Design review of an antibody Fv against ferric uptake regulation protein

The target was a bacterial ferric uptake regulation protein, with this sequence: MTLSNLKNQYNDYIKLNGLKSSKRRDLIFENIVKKIGHFTTDDIYSDLLKTDPVIGIATVYRTIRLLVDSGILVEHTFGEKRGFFEINNQQAPEHGHLICLKCGHITEFYSKTIEKNVKFMQKQHNYKINSYKFEIFGICPKCQKSEK

The starting Fv, numbered sequentially along each chain, was: VH: EVQLQESGPSLVKPSQTLSLTCSVTGDSVTNNIWSWIRKFPGNKLEYMGYIIDDGPPVYHPSLKSRISITRDTSKNQYYLQLNSVTTEDTATYYCARQPLDYWGQGTSVTVSS VL: DIVLTQSPATLSVTPGDSVSLSCRASQSISNNLHWYQQKSHESPRLLIKYTDILESGIPSRFSGSGSGTDFTLSINSVETEDFGMYFCQQSSFFPTTFGGGTKLEIK

Computed backbone of the complex, before any changes:
């Protein structure tokens, strides 16, 4: 997914839903598309405070929600911890997440076996599949050492 | 300019429901993110949860089974309900606006027979 | 949950002294660490947000620094109005958590 494609998707969603243009929303979007990996609302808000000290945290929350609804962002709820986001990169292989229930550490992984099962479900149920989520919850090696 | 004020009972019996009101002036409860925090004896602070716009409220996992945060836009108020209280819920309760820049004065609640 | 450990628990100083209060997180919280002052019978007052951003209306003698797991609140030339409790708070991981506090008291 290129930056140009993300901008087009963003602008198309704004038009489709009859939303007015917003300079603040656009600045938040520009900040978000520069992120690599997982981030929280607070990560975005703290970055924006450096250049716009009067920005409201609720505006950042609303923009992130809009980007999730548009498919630009993927929201993850890892265990009881919520509000983790990443850019939906359609060019990268779908990946799973291993989530530590103790410390919240996230390990990304890729599985050919899961991809085969997804393709089987597409054939068996005649679905055009756009995406999937696969999350595994457990205790990471570091936290296992602390459990003694 | 923004002001928050807690109100409600100062004494609640065990197993009853604690109900608190936060009255907001200088801002709308339909804007921003509105929170409840409590401080236990011994100065331990606990974030209880929040409500934003038209989204679902978000609660501390340890309270999820017995907490409710709601709002009334016509009164510009938001509310805390905590069910099945015990003496361990004795605390000073604060309402606050995110990013926790405005707090109410706090209301002391004792749970006792 | 993220544990925030504040030290020292109590700090006794004379007005005019410069002091540093420590907050250490059990894991990295990036720069998402905030500082509050609470005086007796008052609500907490936000001093510093996101490690080093001074809240509007807070005197410039307050400053913050740190990153990752180790954070410091500094007060240059403590004034009599500065005595009270100081709390740190992290916002990287829900539920947001607070430190146990440092009491700044007159010597």
């Amino acid at each position: 997914m290129t930056l140009s494609n993300l901008k087009n998707q963003y602008n198309d969603y704004i038009k489709l839903n009859g939303l007015k243009s917003s300079k603040r929303r656009d600045l938040i979007f520009e900040n978000i598309v520069k992120k690599i990996g997982h981030f929280t609302t607070d990560d975005i808000y703290s970055d924006l405070l450096k250049t716009d000290p009067v920005i409201g945290i609720a505006t950042v929350y609303r923009t992130i929600r809009l980007l999730v609804d548009s498919g630009i962002l993927v929201e993850h709820t890892f265990g009881e911890k919520r509000g983790f986001f990443e850019i939906n990169n359609q060019q990268a292989p779908e990946h799973g997440h291993l989530i530590c229930l103790k410390c919240g550490h996230i390990t990304e992984f890729y599985s050919k076996t899961i991809e085969k099962n997804v393709k089987f479900m597409q054939k068996q149920h005649n679905y055009k599949i756009n995406s999937y989520k696969f999350e595994i919850f457990g205790i990471c090696p570091k936290c296992q050492k602390s459990e003694k | 300019e923004v002001q928050l004020q807690e109100s409600g009972p100062s004494l609640v019996k065990p197993s009853q429901t604690l109900s608190l009101t936060c009255s907001v002036t200088g801002d709308s409860v339909t804007n921003n993110i509105w929170s409840w925090i409590r401080k236990f004896p011994g100065n331990k602070l606990e974030y209880m949860g929040y409500i934003i716009d038209d989204g679902p409220p978000v609660y501390h996992p340890s309270l999820k089974s017995r907490i409710s945060i709601t709002r009334d836009t016509s009164k510009n108020q938001y509310y805390l309900q905590l069910n099945s209280v015990t003496t361990e819920d004795t605390a000073t309760y604060y309402c606050a606006r995110q990013p926790l820049d405005y707090w109410g004065q706090g209301t002391s609640v004792t749970v006792s027979s | 949950d993220i544990v925030l450990t504040q030290s020292p628990a109590t700090l006794s100083v004379t007005p005019g002294d410069s002091v540093s209060l420590s907050c250490r997180a059990s894991q990295s919280i990036s720069n998402n660490l905030h500082w509050y002052q609470q005086k007796s019978h008052e609500s907490p007052r936000l001093l510093i947000k996101y490690t080093d951003i001074l809240e509007s209306g807070i005197p410039s003698r307050f400053s913050g620094s740190g990153s990752g797991t180790d954070f410091t609140l500094s007060i240059n030339s403590v004034e009599t109005e500065d005595f009270g409790m100081y709390f740190c708070q992290q916002s990287s991981f829900f539920p947001t958590t607070f430190g146990g506090g440092t009491k700044l008291e007159i010597k």

Nothing was tested at the bench, and all structures and effects on binding are computed predictions.

The starting design served as the template, the best design so far and the basis for each comparison. The first variant carried heavy Tyr50→His in CDR-H2. The tyrosine had no assignable contacts, because the template had no reliable placement on the target. Predicted affinity decreased. The smaller, more polar ring left the placement just as uncertain, so no contact explained the loss.

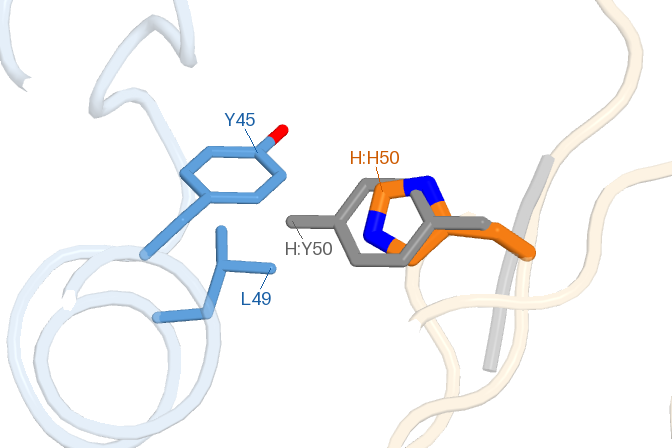
Heavy Tyr50→His near target Tyr45 and Leu49, with the old binder overlaid on the new pose, the old side chain gray, the new one orange and target residues blue. Here and below, any dashes link polar atoms that lie close in one sampled model; the description keeps to bonds found in a majority of the models.

Heavy Asn32→Tyr and light Asn32→His put rings in place of small amides in CDR-H1 and CDR-L1, where neither had a known partner. This variant was a poorer predicted binder. Its position remained unsettled, and the effects of the two mutations could not be separated.

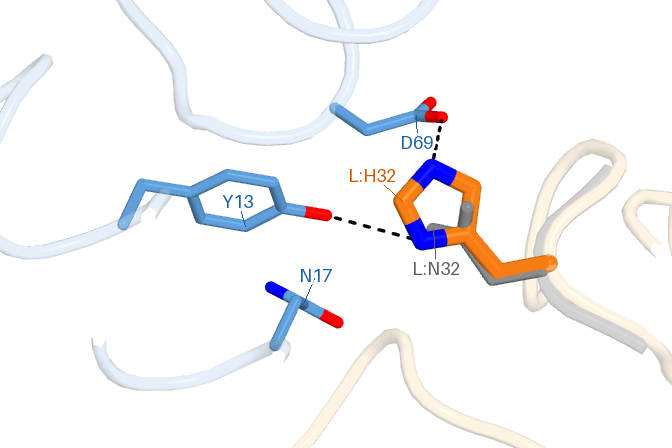
Light Asn32→His near target Tyr13, Asn17 and Asp69, with the old binder overlaid on the new pose.

Light Asn32→Leu, made alone, exchanged the same amide for a hydrophobic side chain of similar size. It was expected to reduce affinity. Leucine cannot hydrogen-bond through its side chain, but without a trustworthy complex that was only a possible cause.

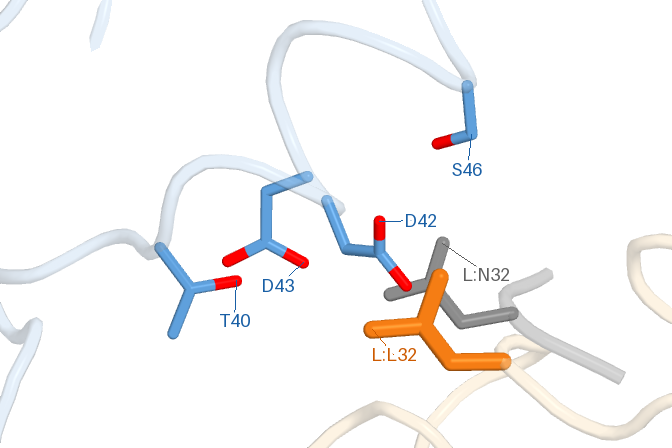
Light Asn32→Leu near target Thr40, Asp42, Asp43 and Ser46.

Light Gln27→Lys added a positive charge to CDR-L1, at a glutamine with no established contacts. The mutation was predicted to be damaging, and no dependable partner emerged for the lysine.

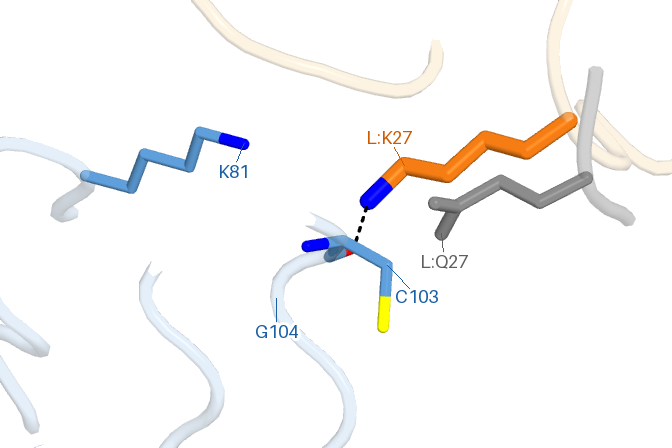
Light Gln27→Lys near target Lys81, Cys103 and Gly104.

In CDR-L2, light Tyr50→Lys traded an aromatic ring, whose contacts were undefined, for a flexible cation. The result was expected to be a weaker binder. Lost packing surface may have mattered, though the uncertain model could not show it.

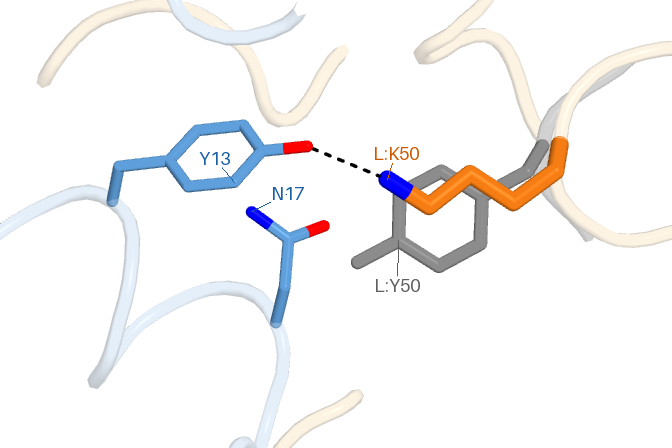
Light Tyr50→Lys near target Tyr13 and Asn17, with the old binder overlaid on the new pose.

Light Asn31→Leu and light Tyr50→Thr made CDR-L1 more hydrophobic and shortened the CDR-L2 side chain. Neither original residue had a defined partner. Predicted affinity fell, and the Fv again found no consistent site.

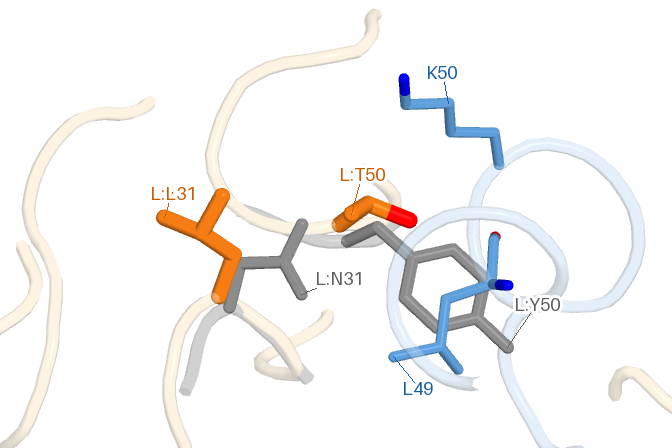
Light Tyr50→Thr and light Asn31→Leu near target Leu49 and Lys50, with the old binder overlaid on the new pose.

Heavy Asp53→Ile and light Tyr50→Leu replaced a CDR-H2 acid and the same tyrosine, both without assigned contacts, with aliphatic residues. Together they were expected to reduce affinity. The placement stayed unreliable, so the cost could not be traced to either.

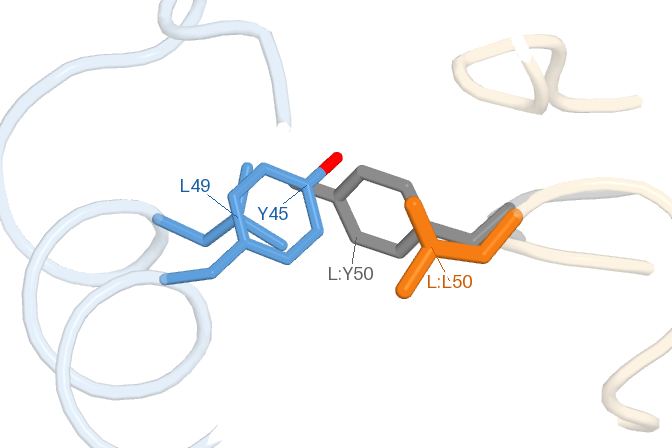
Light Tyr50→Leu near target Tyr45 and Leu49, with the old binder overlaid on the new pose.

Heavy Thr30→Trp in CDR-H1 and heavy Gln98→Phe in CDR-H3 introduced large aromatics at two polar positions with unknown partners. The pair made a poorer predicted binder. The added bulk brought no well-defined interface.

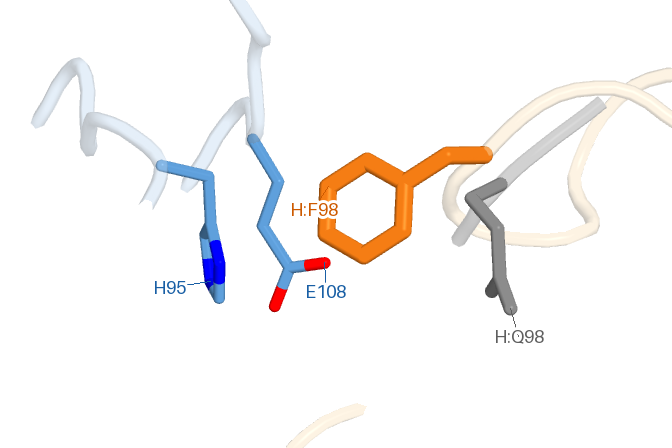
Heavy Gln98→Phe near target His95 and Glu108, with the old binder overlaid on the new pose.

Light Lys49→Ala removed a long, charged framework side chain beside CDR-L2, also without known contacts. This was predicted to be damaging, for reasons the unresolved complex did not reveal.

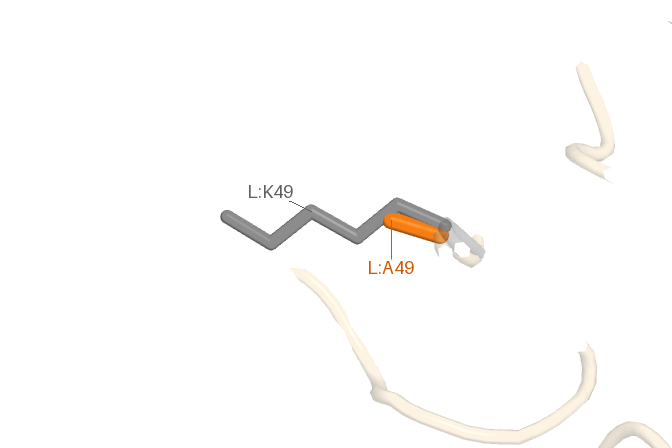
Light Lys49→Ala, with the old binder overlaid on the new pose and no target residue close enough to draw.

Heavy Asp53→His removed a negative charge, while light Asn32→Gln lengthened an amide by one carbon. Both sites lacked assignable contacts. Predicted affinity decreased, with no credible binding geometry to account for it.

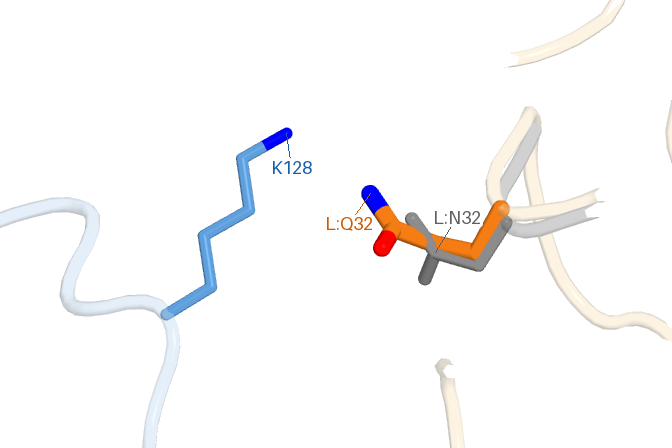
Light Asn32→Gln near target Lys128, with the old binder overlaid on the new pose.

Heavy Ile52→Tyr in CDR-H2 was combined with light Lys49→Met, which kept a long side chain but dropped its charge. Neither old residue had an identified partner. The variant was expected to be a weaker binder, and its placement remained doubtful.

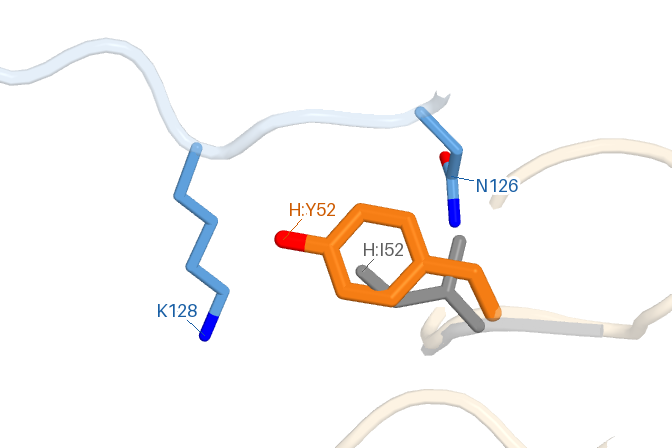
Heavy Ile52→Tyr near target Asn126 and Lys128, with the old binder overlaid on the new pose.

Heavy Gln98→Met and light Ile29→Val altered CDR-H3 and CDR-L1 at residues whose contacts were likewise undefined. This variant was a better predicted binder and became the template. The Fv now settled on the target, with heavy Met98 grazing target Ile57 and Tyr61, while light Val29 made no persistent contact. A flexible, nonpolar methionine plausibly suited that hydrophobic patch better than an amide, although the valine might have helped by adjusting its loop.

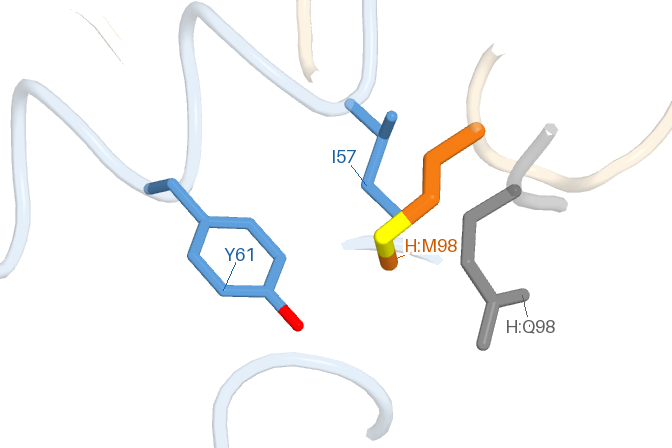
Heavy Gln98→Met beside target Ile57 and Tyr61.

Light Phe93→Val shrank a CDR-L3 residue that rested against target Lys81 and Phe84. Predicted affinity decreased sharply. The Fv lost its defined placement, probably because valine was too short to replace the ring's packing against the target phenylalanine and the lysine's hydrocarbon stem.

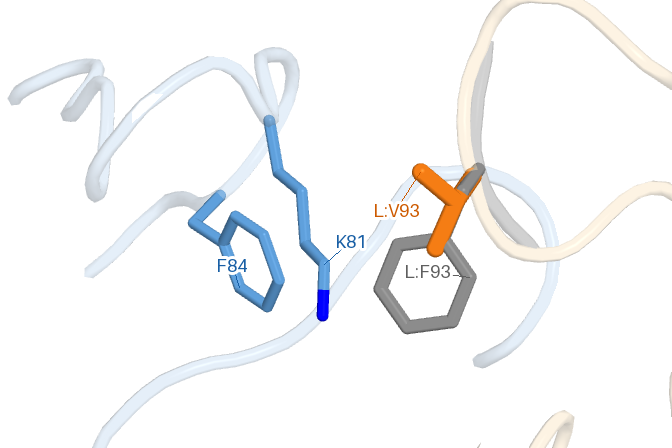
Light Phe93→Val near target Lys81 and Phe84, with the variant overlaid on the earlier design's pose.

Heavy Asn31→Glu and heavy Asn32→Glu placed two acids in CDR-H1. Both asparagines had brushed target Arg62, and Asn32 also brushed target Ala58. The pair was expected to enhance affinity and was carried into the template. Heavy Glu31 and Thr30 gained hydrogen bonds from their backbones to Arg62, while Glu32 kept the same faint contacts. Farther away, heavy Pro99 now packed against target Tyr45, and light Lys49 against target Leu49. Neither glutamate formed a salt bridge, so the benefit may have come from general attraction to the arginine and better seating of the loop. Their separate contributions were unknown.

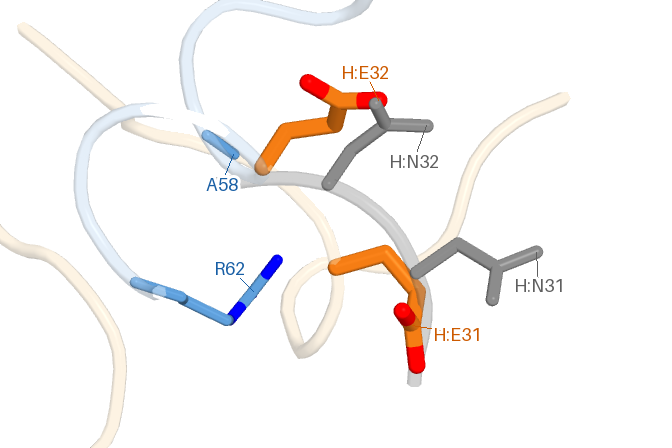
Heavy Asn31→Glu and heavy Asn32→Glu beside target Ala58 and Arg62.

Light Phe94→Trp enlarged a CDR-L3 ring that only skimmed target Lys81. It was predicted to be tolerated, with essentially no change in affinity, and the template kept phenylalanine. Tryptophan made the same marginal contact, suggesting there was little within reach for a larger ring to use. Heavy Met98 gained packing against target Ile57 and Tyr61, but heavy Pro99 lost its contact with target Tyr45.

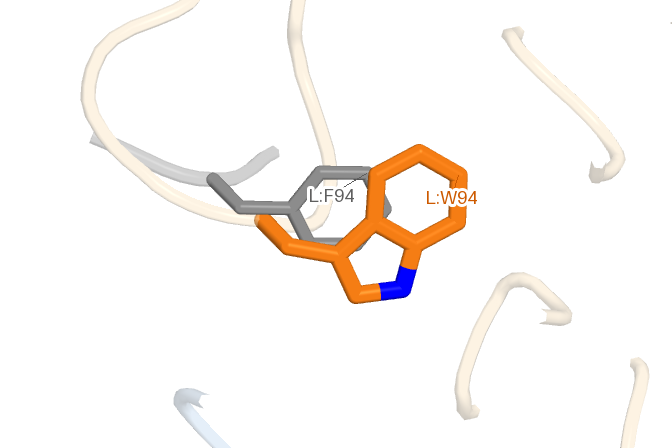
Light Phe94→Trp, with no target residue close enough to draw.

Light Gln27→Met and light Tyr50→Gln changed two residues that were now engaged. Gln27 lay against target Cys103 and hydrogen-bonded to its backbone. Tyr50 hydrogen-bonded to target Asp42 and packed against it and target Tyr45, Ser46 and Leu49. The variant was expected to be a much weaker binder. No reliable placement survived. Methionine could not reproduce the amide's hydrogen bond, and glutamine lacked the ring's broad face, so either or both could have been responsible.

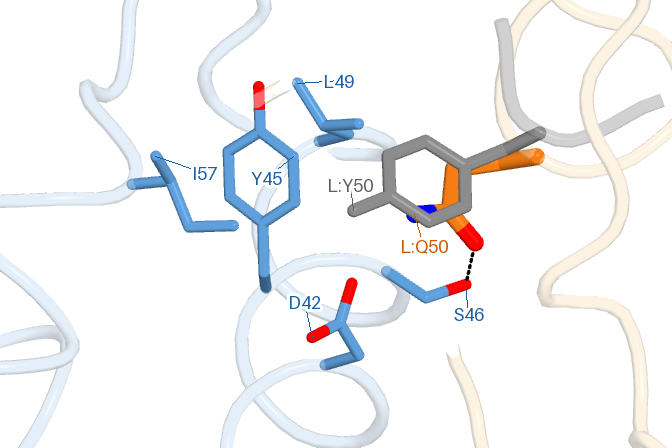
Light Tyr50→Gln near target Asp42, Tyr45, Ser46, Leu49 and Ile57.

Heavy Gly55→Trp added a large side chain to CDR-H2, where glycine had made no lasting contact. Predicted affinity increased greatly, and this variant became the template. The indole packed against target Tyr61, Arg62 and Arg65, and heavy Met98 gained packing against target Ile57 and Tyr61. Tryptophan probably filled empty space beside this helix, where its flat, electron-rich ring suited both the tyrosine and the arginines.

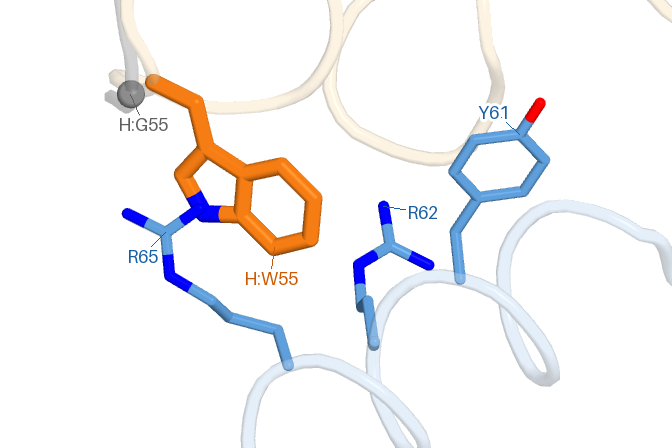
Heavy Gly55→Trp beside target Tyr61, Arg62 and Arg65.

That variant was the best overall, a far better predicted binder than the start, with a confidently modelled interface. It combined heavy Asn31→Glu, Asn32→Glu, Gly55→Trp and Gln98→Met with light Ile29→Val, giving this sequence: VH: EVQLQESGPSLVKPSQTLSLTCSVTGDSVTEEIWSWIRKFPGNKLEYMGYIIDDWPPVYHPSLKSRISITRDTSKNQYYLQLNSVTTEDTATYYCARMPLDYWGQGTSVTVSS VL: DIVLTQSPATLSVTPGDSVSLSCRASQSVSNNLHWYQQKSHESPRLLIKYTDILESGIPSRFSGSGSGTDFTLSINSVETEDFGMYFCQQSSFFPTTFGGGTKLEIK

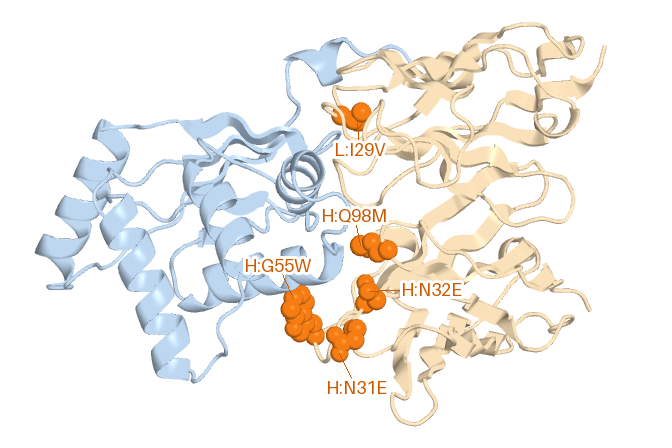
The final complex, with the target pale blue, the binder pale orange and side chains that differ from the start shown as orange spheres.

The predictions favored a heavy chain that covered target Ile57, Ala58 and Tyr61 with nonpolar surface. Heavy Ile33, Tyr50, Met98 and Pro99 supplied it, and a large aromatic at heavy 55, the only mutation to give a predicted gain on its own, extended the cover to target Arg62 and Arg65. Around Arg62 they favored acids and hydrogen-bond acceptors: heavy Asp53 made the salt bridge, and the backbones of heavy Thr30 and Glu31 made hydrogen bonds.

On the light chain, the models favored aromatics at 93, against target Phe84, and at 50, where tyrosine both packed along the Asp42–Leu49 helix and hydrogen-bonded to target Asp42. Polar light Ser91 and Asn32 bonded to target Asp42 and Asp43, respectively, and light Gln27 lay against target Cys103.

The changes to avoid, by these predictions, were shrinking light Phe93 and replacing light Tyr50 and Gln27 together. Other replacements of light Tyr50, Gln27, Asn32 and Lys49, and of heavy Tyr50 and Asp53, also fared worse, but that evidence was weaker because it came from unplaced designs and often from paired mutations. Extra bulk at light 94 brought no predicted benefit. Light Asp1 remained near the like charge of target Glu80, a possible repulsion that no variant tested.